# Reading an antibody interface with a Bacilli RNA-binding protein

The starting design is an antibody Fv set against an RNA-binding protein from Bacilli, or possibly one domain of it. Every structure and binding effect here is computed, not measured.

Target: MKTHYLKIAPIFYRDVVSGKKKFEIRVNDRNFLEGDHLILHEYENGEYTGNEVEVLVTYIPDFPLPDDYVVMGIELYKEESQ

Starting design: VH: QVQLQESGPGLVAPSQSLSITCTVSGFSLIIYTVNWVRQPPGKGLEWLGMIGYEDVTKYNSALKSRLSISKDNSKSQVFLKMNSLHTDDTARYYCARQYASSMNYWGQGTTVTVSS VL: DIVLTQSPASLSASVGETVTITCRASGNIYDYLAWYQQKQGKSPQLLVYYASTLADGVPSRFSGSGSGTQYSLKINSLQPDDFGSYYCQHSYGITTFGGGTKLEIK

Co-folded model of the target and the binder:
């Protein structure tokens, strides 16, 4: 299990937080695997905004895409309560 | 398990500086933004500022000339410094971890009294 | 800076009633809005994030709604444990809090 740090534009950040956007499409330059975590850092105008959200990679289709792209199913990560 | 705990001086004289440390556990300061929030006695919550990924900092516009926020990722500590204290700076000071643009884990807070 | 105006400032209601607290933003905050409950002497606790998503462990009688500049927190079937102060907060750009609403149970 690995944690990946990725930039995300505000419009897509909002869609992930709301649960509307349930996937990420990225160049697989990181060897993404099911069970990995993505930290999506909101990025606008050449700067991080200070907003982030963590998602779990739930599914990677066994379907090759051109140019090393990968589609990843995602869901919001919820830490275990005490 | 996510935890945050504030440690501060308790009593400080006017015109001096305030330093408060937030010690965190159960999450990485490299990843997550931590916010500072204060609450004067009997009053509402006031955001002071934050530090996040790649040391991005933002400050309350009215206070930013007196505020400095920093962190030490290896010690799991976030630091708040406020200069030129007034009695109006008397408050309970909180640190809180951010999640999805909100603050889902809060420390218990530490009371700072600014009095001559 | 975007200002949040929260109303009412104080509210009294009976157990079993439904209450609504409002939060108006001076500009569009794109649903970057959260609601917190604070009981006397305790730290704030997150109730709702992203305008309408309930935080884990929060009873379903709490709900958030709204968009743009107008947001609301609704508490159905008010319980004795619900009294305290409530705050809205936005994080679009910098962060600010609303002025708070003190909810007293009759």
């Amino acid at each position: 299990m690995k944690t990946h740090y990725l930039k995300i534009a505000p419009i897509f950040y909002r869609d992930v937080v709301s649960g509307k956007k349930k996937f990420e499409i990225r160049v697989n330059d990181r060897n993404f695997l099911e069970g990995d975590h993505l930290i999506l850092h909101e990025y606008e105008n050449g700067e991080y905004t200070g907003n982030e959200v963590e998602v779990l990679v739930t599914y990677i289709p066994d379907f090759p895409l051109p140019d090393d792209y990968v589609v990843m199913g995602i869901e919001l990560y919820k830490e275990e309560s005490q | 398990q996510v935890q945050l705990q504030e440690s501060g001086p308790g009593l400080v004289a006017p015109s001096q500086s305030l330093s408060i440390t937030c010690t965190v556990s159960g999450f990485s300061l490299i990843i997550y933004t931590v916010n500072w929030v204060r609450q004067p006695p009997g009053k509402g919550l006031e955001w002071l500022g934050m530090i996040g990924y790649e040391d991005v900092t933002k400050y309350n516009s009215a206070l930013k000339s007196r505020l400095s926020i920093s962190k030490d990722n290896s010690k799991s500590q976030v630091f708040l410094k406020m200069n030129s204290l007034h009695t109006d700076d008397t408050a309970r000071y909180y640190c809180a971890r951010q999640y999805a643009s909100s603050m889902n884990y809060w420390g218990q807070g530490t009371t700072v009294t600014v009095s001559s | 800076d975007i200002v949040l105006t929260q109303s009412p400032a104080s509210l009294s209601a009976s157990v079993g009633e439904t209450v609504t607290i409002t939060c108006r933003a001076s500009g569009n905050i794109y649903d970057y809005l959260a609601w917190y409950q604070q009981k006397q002497g305790k730290s704030p606790q997150l109730l709702v994030y992203y305008a309408s998503t309930l935080a884990d462990g929060v009873p379903s009688r709490f709900s958030g709604s709204g968009s743009g500049t107008q947001y609301s927190l609704k508490i159905n079937s008010l319980q004795p444990d619900d009294f305290g102060s409530y705050y809205c907060q936005h994080s679009y750009g910098i962060t600010t809090f609303g002025g708070g609403t003190k909810l007293e149970i009759k």

Numbering runs sequentially along each chain. The heavy-chain loops lie across the target's strands, around Y5, I39 and E52, and reach its loop at Y48 to G50. The light chain mainly meets the target helix bearing Y13, R14, V17 and S18. Each round alters the incumbent, the best design so far.

## Round 1

Problem: What does light-chain Y50F, in CDR-L2, do to the starting design?

Solution: Computed binding goes up, and F50 joins the incumbent. Both rings pack against target R14, V17 and S18, so the contacts leave the gain unexplained. Perhaps the hydroxyl was costly to bury without a hydrogen-bond partner.

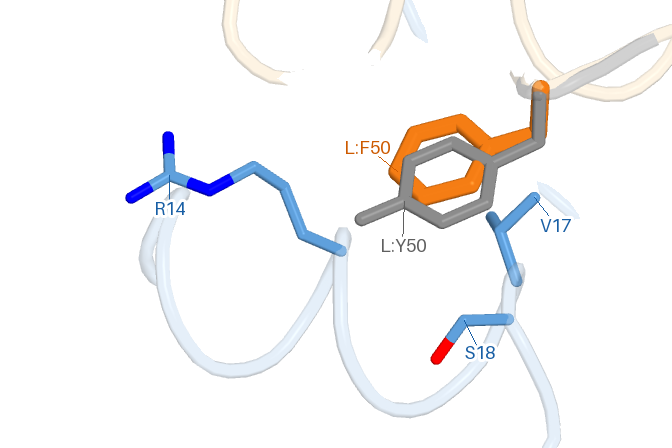
Light-chain Y50F beside target R14, V17 and S18, with the old side chain gray, the new one orange and target residues blue. Here and below, any dashes link polar atoms that lie close in one sampled model; some don't hold up in repeat predictions, and the text doesn't count them.

## Round 2

Problem: How do heavy-chain K58S (CDR-H2), heavy-chain Y99E (CDR-H3) and light-chain F50L fare together?

Solution: The predicted effect is negative, so the incumbent stays. Heavy-chain S58 loses lysine's packing and hydrogen bond to target T49, while E99 finds no stable contact. Light-chain L50 keeps target V17 and S18 but misses R14. No single swap can be blamed.

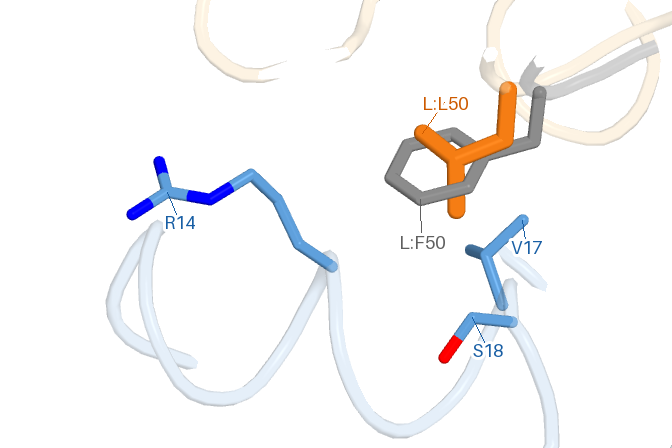
Light-chain F50L with target R14, V17 and S18.

## Round 3

Problem: What follows from heavy-chain I31E, in CDR-H1?

Solution: The modelled interaction gets stronger, and E31 is kept. Like isoleucine, glutamate packs against target Y5 and I39, but it also hydrogen-bonds to Y5. Its carboxylate is a good acceptor for a tyrosine hydroxyl, which probably explains the gain.

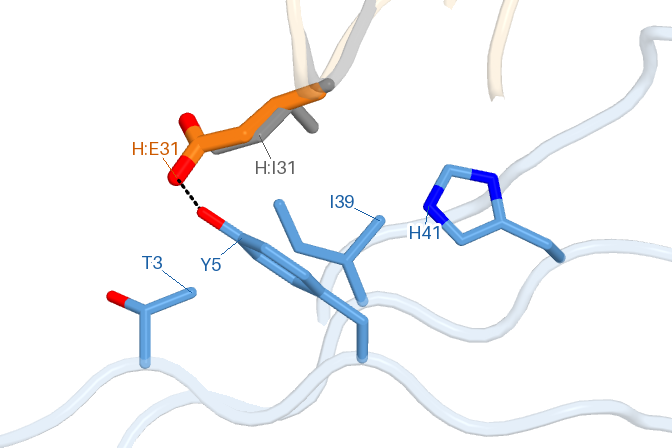
Heavy-chain I31E with target T3, Y5, I39 and H41.

## Round 4

Problem: How does light-chain S91N, in CDR-L3, compare?

Solution: Computed binding is essentially unchanged, and serine stays. A backbone hydrogen bond to target N51 gives way to a side-chain one, apparently an even trade.

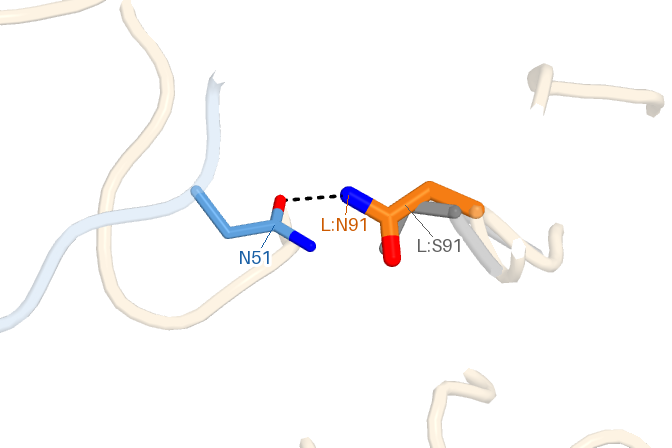
Light-chain S91N beside target N51.

## Round 5

Problem: What happens with heavy-chain E31L?

Solution: This design is expected to be a weaker binder, so E31 remains. Leucine preserves the packing against target Y5 and I39 but cannot hydrogen-bond to Y5. As with isoleucine, nonpolar contact alone seems to offer less.

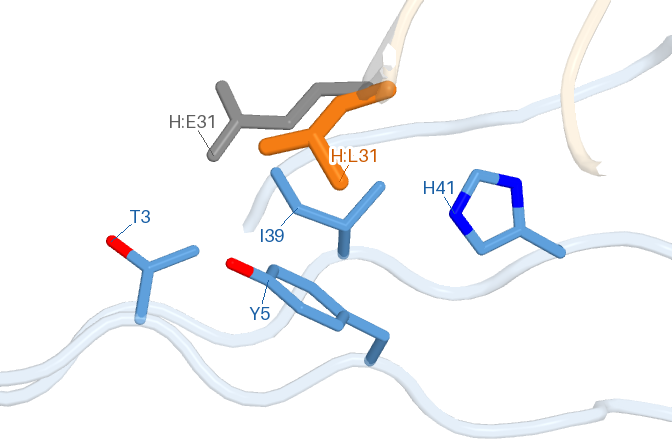
Heavy-chain E31L with target T3, Y5, I39 and H41.

## Round 6

Problem: What is the effect of heavy-chain Y53F, in CDR-H2?

Solution: The predicted effect is neutral, and tyrosine stays. Either ring rests against target Y5, H41 and Y48, suggesting that the hydroxyl adds little in this aromatic cluster.

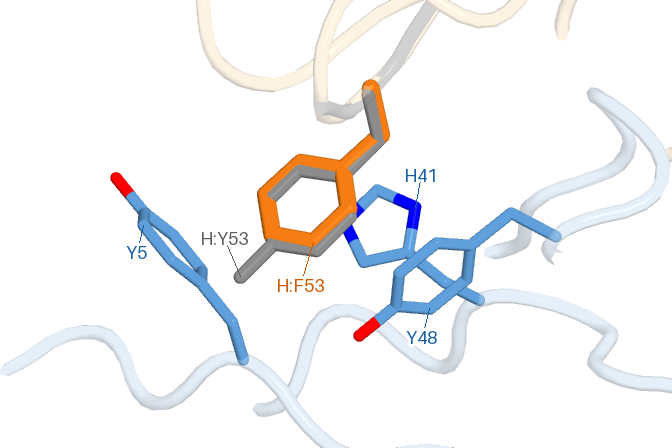
Heavy-chain Y53F among target Y5, H41 and Y48.

## Round 7

Problem: How does light-chain F50M fare?

Solution: The modelled interaction holds about level, leaving F50 in place. Methionine loses target S18 but still covers R14 and V17. A long, flexible, nonpolar side chain can apparently stand in for the ring.

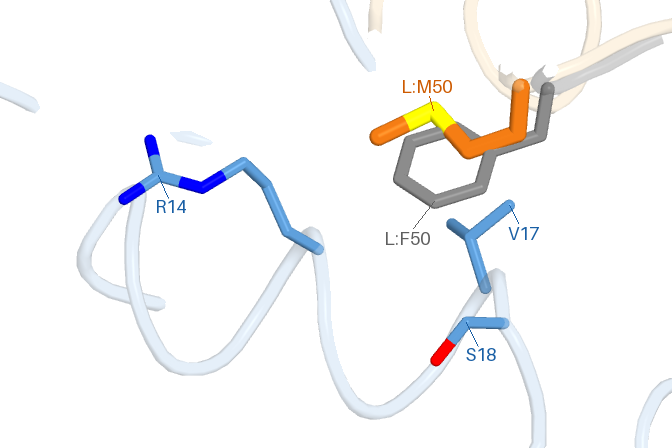
Light-chain F50M with target R14, V17 and S18.

## Round 8

Problem: What comes of heavy-chain V56A (CDR-H2) with light-chain Y32L (CDR-L1) and F50Y?

Solution: Computed binding goes down, and all three are dropped. Light-chain L32 keeps target R14 but loses Y13 and the hydrogen bond to E42, while Y50 undoes round 1 and here misses R14. Heavy-chain A56 still touches target Y48. Elsewhere, heavy-chain Q98 gains a hydrogen bond to target E52, but heavy-chain Y99 loses target V53 and E54. Several losses may contribute.

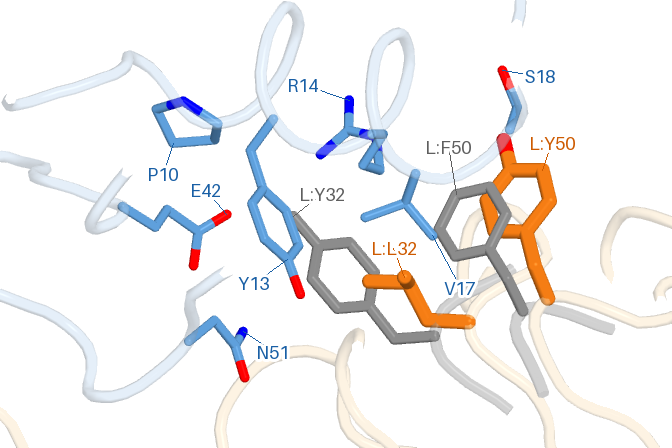
Light-chain Y32L and F50Y with target residues including Y13, R14, V17 and E42.

## Round 9

Problem: What does light-chain Y30L, in CDR-L1, do?

Solution: Predicted binding barely moves, so the incumbent stands. Leucine packs against target R14 as tyrosine did, suggesting that no ring is needed. Light-chain S91 loses its backbone hydrogen bond to target N51 without evident cost.

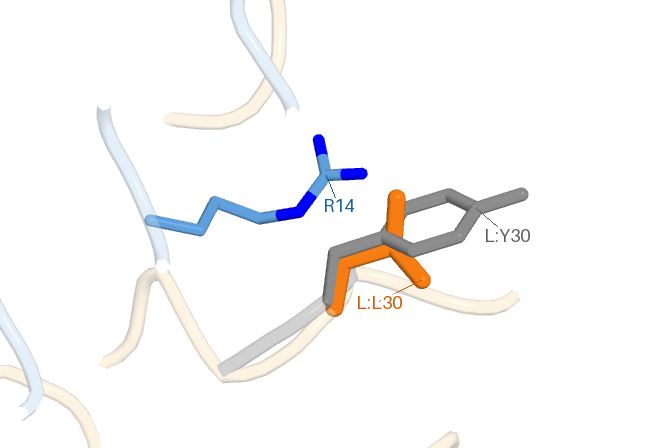
Light-chain Y30L beside target R14.

## Round 10

Problem: How do heavy-chain R97K and Q98S (CDR-H3) fare with light-chain Y49G (framework)?

Solution: The variant is expected to be a stronger binder, and all three swaps enter the incumbent. Heavy-chain K97 preserves the salt bridge to target E79. Heavy-chain S98 gives up hydrogen bonds to target G50 and N51 and only grazes E52, while light-chain G49 loses target V17.

Meanwhile, heavy-chain Y32 gains packing against target I39 and E52, and heavy-chain Y99 against target E79. Smaller side chains may let these neighbors settle closer, but the credit cannot be divided.

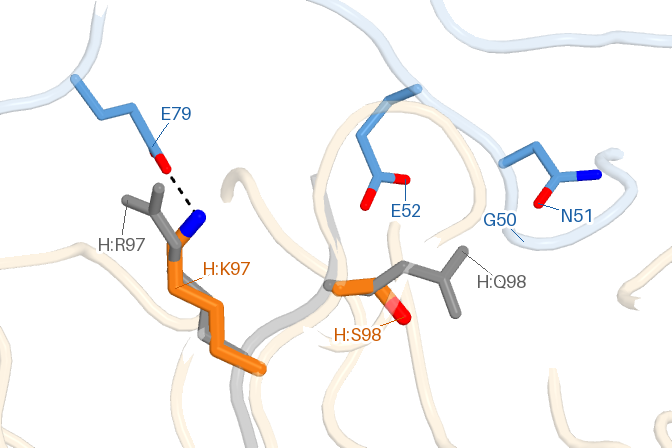
Heavy-chain Q98S and R97K with target G50, N51, E52 and E79.

## Round 11

Problem: What follows from heavy-chain K97F and Y99K with light-chain F50E?

Solution: The predicted effect is strongly negative, and the incumbent stays. The variant cannot be placed reliably, so its contacts are unknown. Previously, heavy-chain K97 paired with target E79, heavy-chain Y99 packed against target V53, E54 and E79, and light-chain F50 covered the helix. Changing the chemistry of all three may remove too much support.

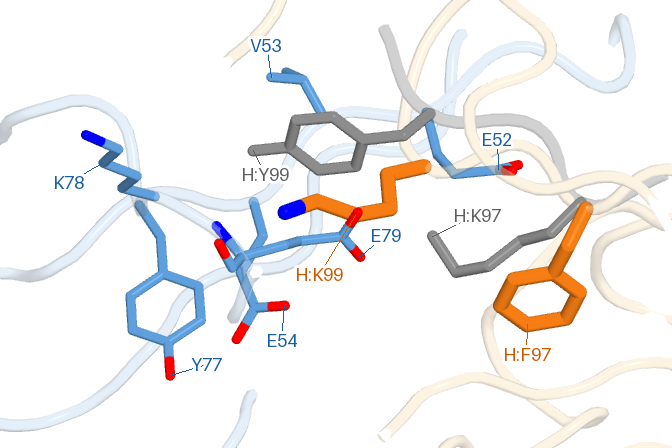
Heavy-chain Y99K and K97F, laid onto the incumbent's pose, near target V53, E54, Y77 and E79.

## Round 12

Problem: What happens with heavy-chain M50D (CDR-H2) and Y53L plus light-chain S91Y?

Solution: The modelled interaction gets much weaker, and nothing is kept. Heavy-chain L53 loses target Y5, and light-chain Y91 no longer hydrogen-bonds to target N51. Heavy-chain D50 makes no stable contact where methionine brushed target T49 and G50. Heavy-chain V56, K58 and A100 also lose packing, suggesting a wider disturbance.

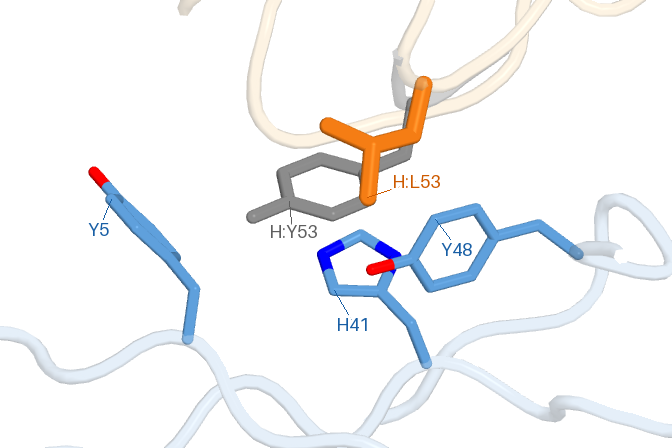
Heavy-chain Y53L with target Y5, H41 and Y48.

## Round 13

Problem: How does the heavy-chain combination E31Q, Y53L and V56T compare?

Solution: Computed binding falls, so the incumbent holds. Heavy-chain Q31 keeps its packing but lacks the hydrogen bond to target Y5, and heavy-chain L53 loses Y5 altogether. Heavy-chain T56 still meets target Y48, and smaller shifts occur elsewhere. The loosened hold on Y5 is a plausible cause.

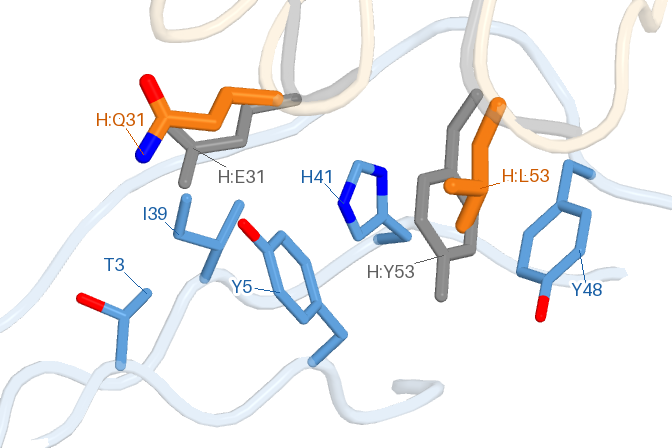
Heavy-chain E31Q and Y53L with target Y5, I39, H41 and Y48.

## Round 14

Problem: What does heavy-chain E31D do?

Solution: The predicted effect is negligible, and E31 stays. Aspartate keeps the hydrogen bond to target Y5 and the packing against Y5 and I39, with some adjustment by its neighbors. The carboxylate seems to matter more than side-chain length.

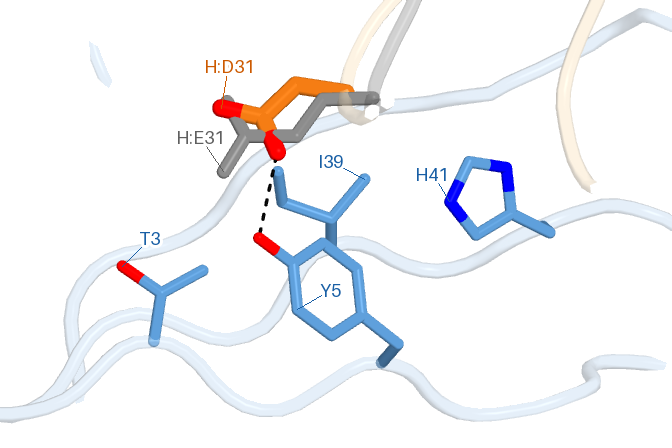
Heavy-chain E31D with target T3, Y5, I39 and H41.

## Round 15

Problem: How does heavy-chain Y53L fare alone?

Solution: A weaker binder is expected, and tyrosine remains. Leucine touches target H41 and Y48 but not Y5, and a new hydrogen bond from heavy-chain S98 to target E52 does not compensate. Since phenylalanine was tolerated, a ring probably provides the reach to span all three. This swap may also have contributed in rounds 12 and 13.

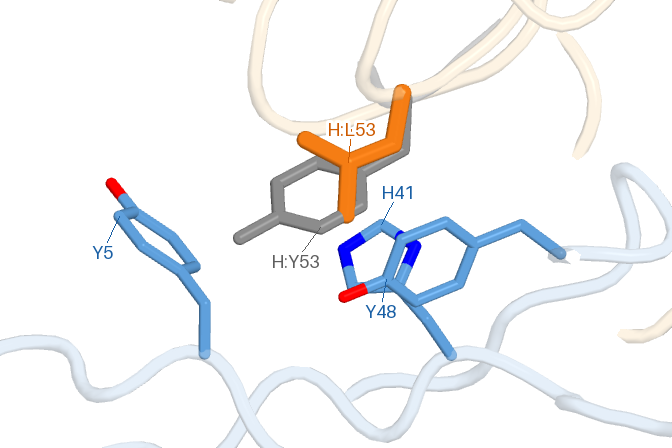
Heavy-chain Y53L among target Y5, H41 and Y48.

## Round 16

Problem: What comes of light-chain D56Y, in CDR-L2?

Solution: Computed binding stays about the same, and D56 is retained. Its initial salt bridge to target K78 is already absent in the incumbent, and tyrosine merely brushes target E79. The position appears peripheral.

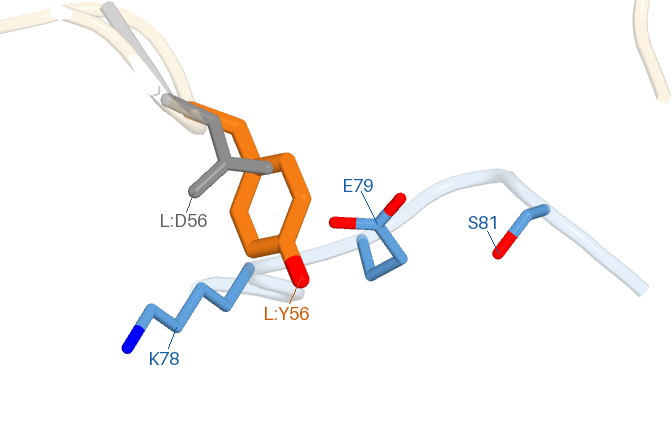
Light-chain D56Y near target K78, E79 and S81.

## Round 17

Problem: What is the effect of heavy-chain Y99F with light-chain F50Y and S91H?

Solution: The modelled interaction gets weaker, and the incumbent stands. Heavy-chain F99 keeps only its packing against target E54, losing V53, E79 and the hydrogen bonds to the E54 and Y77 backbones. Light-chain Y50 keeps its contacts but reverses round 1, while light-chain H91 adds contacts with target N51. Tyrosine's hydroxyl may anchor heavy-chain position 99, though it is never tested alone.

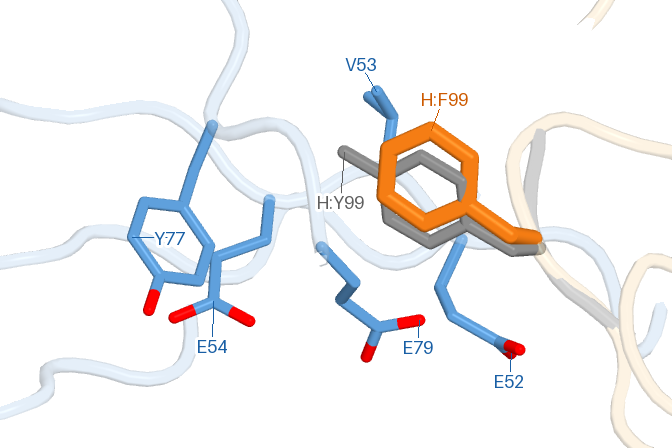
Heavy-chain Y99F with target V53, E54, Y77 and E79.

## What this target wants from a binder

The best design comes from round 10 and carries heavy-chain I31E, R97K and Q98S with light-chain Y49G and Y50F. It has a confidently modelled interface and is expected to be a much stronger binder than the start.

Best design: VH: QVQLQESGPGLVAPSQSLSITCTVSGFSLIEYTVNWVRQPPGKGLEWLGMIGYEDVTKYNSALKSRLSISKDNSKSQVFLKMNSLHTDDTARYYCAKSYASSMNYWGQGTTVTVSS VL: DIVLTQSPASLSASVGETVTITCRASGNIYDYLAWYQQKQGKSPQLLVGFASTLADGVPSRFSGSGSGTQYSLKINSLQPDDFGSYYCQHSYGITTFGGGTKLEIK

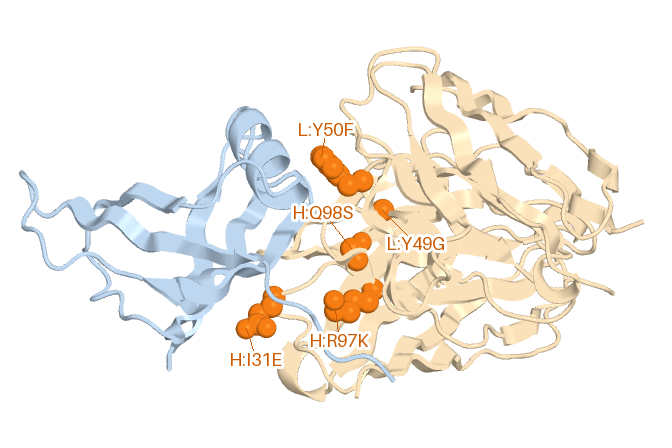
The whole final complex, with the target pale blue, the binder pale orange and side chains that differ from the start as orange spheres.

Around target Y5, the predictions favor a carboxylate at heavy-chain 31 and an aromatic ring at heavy-chain 53. Against target R14 and V17, they favor phenylalanine or methionine at light-chain 50.

Evidence from combined swaps is less certain, but supports a positive charge at heavy-chain 97 for target E79, tyrosine at heavy-chain 99 for the target backbone, lysine at heavy-chain 58 for target T49, and tyrosine at light-chain 32 for target Y13 and E42. Heavy-chain T33 and S101 supply further hydrogen bonds but are untested. Light-chain 30 and 56 tolerate the swaps tried.

The predictions argue against purely nonpolar side chains at heavy-chain 31, leucine at heavy-chain 53, tyrosine at light-chain 50, and changing the chemistry of several anchoring residues at once.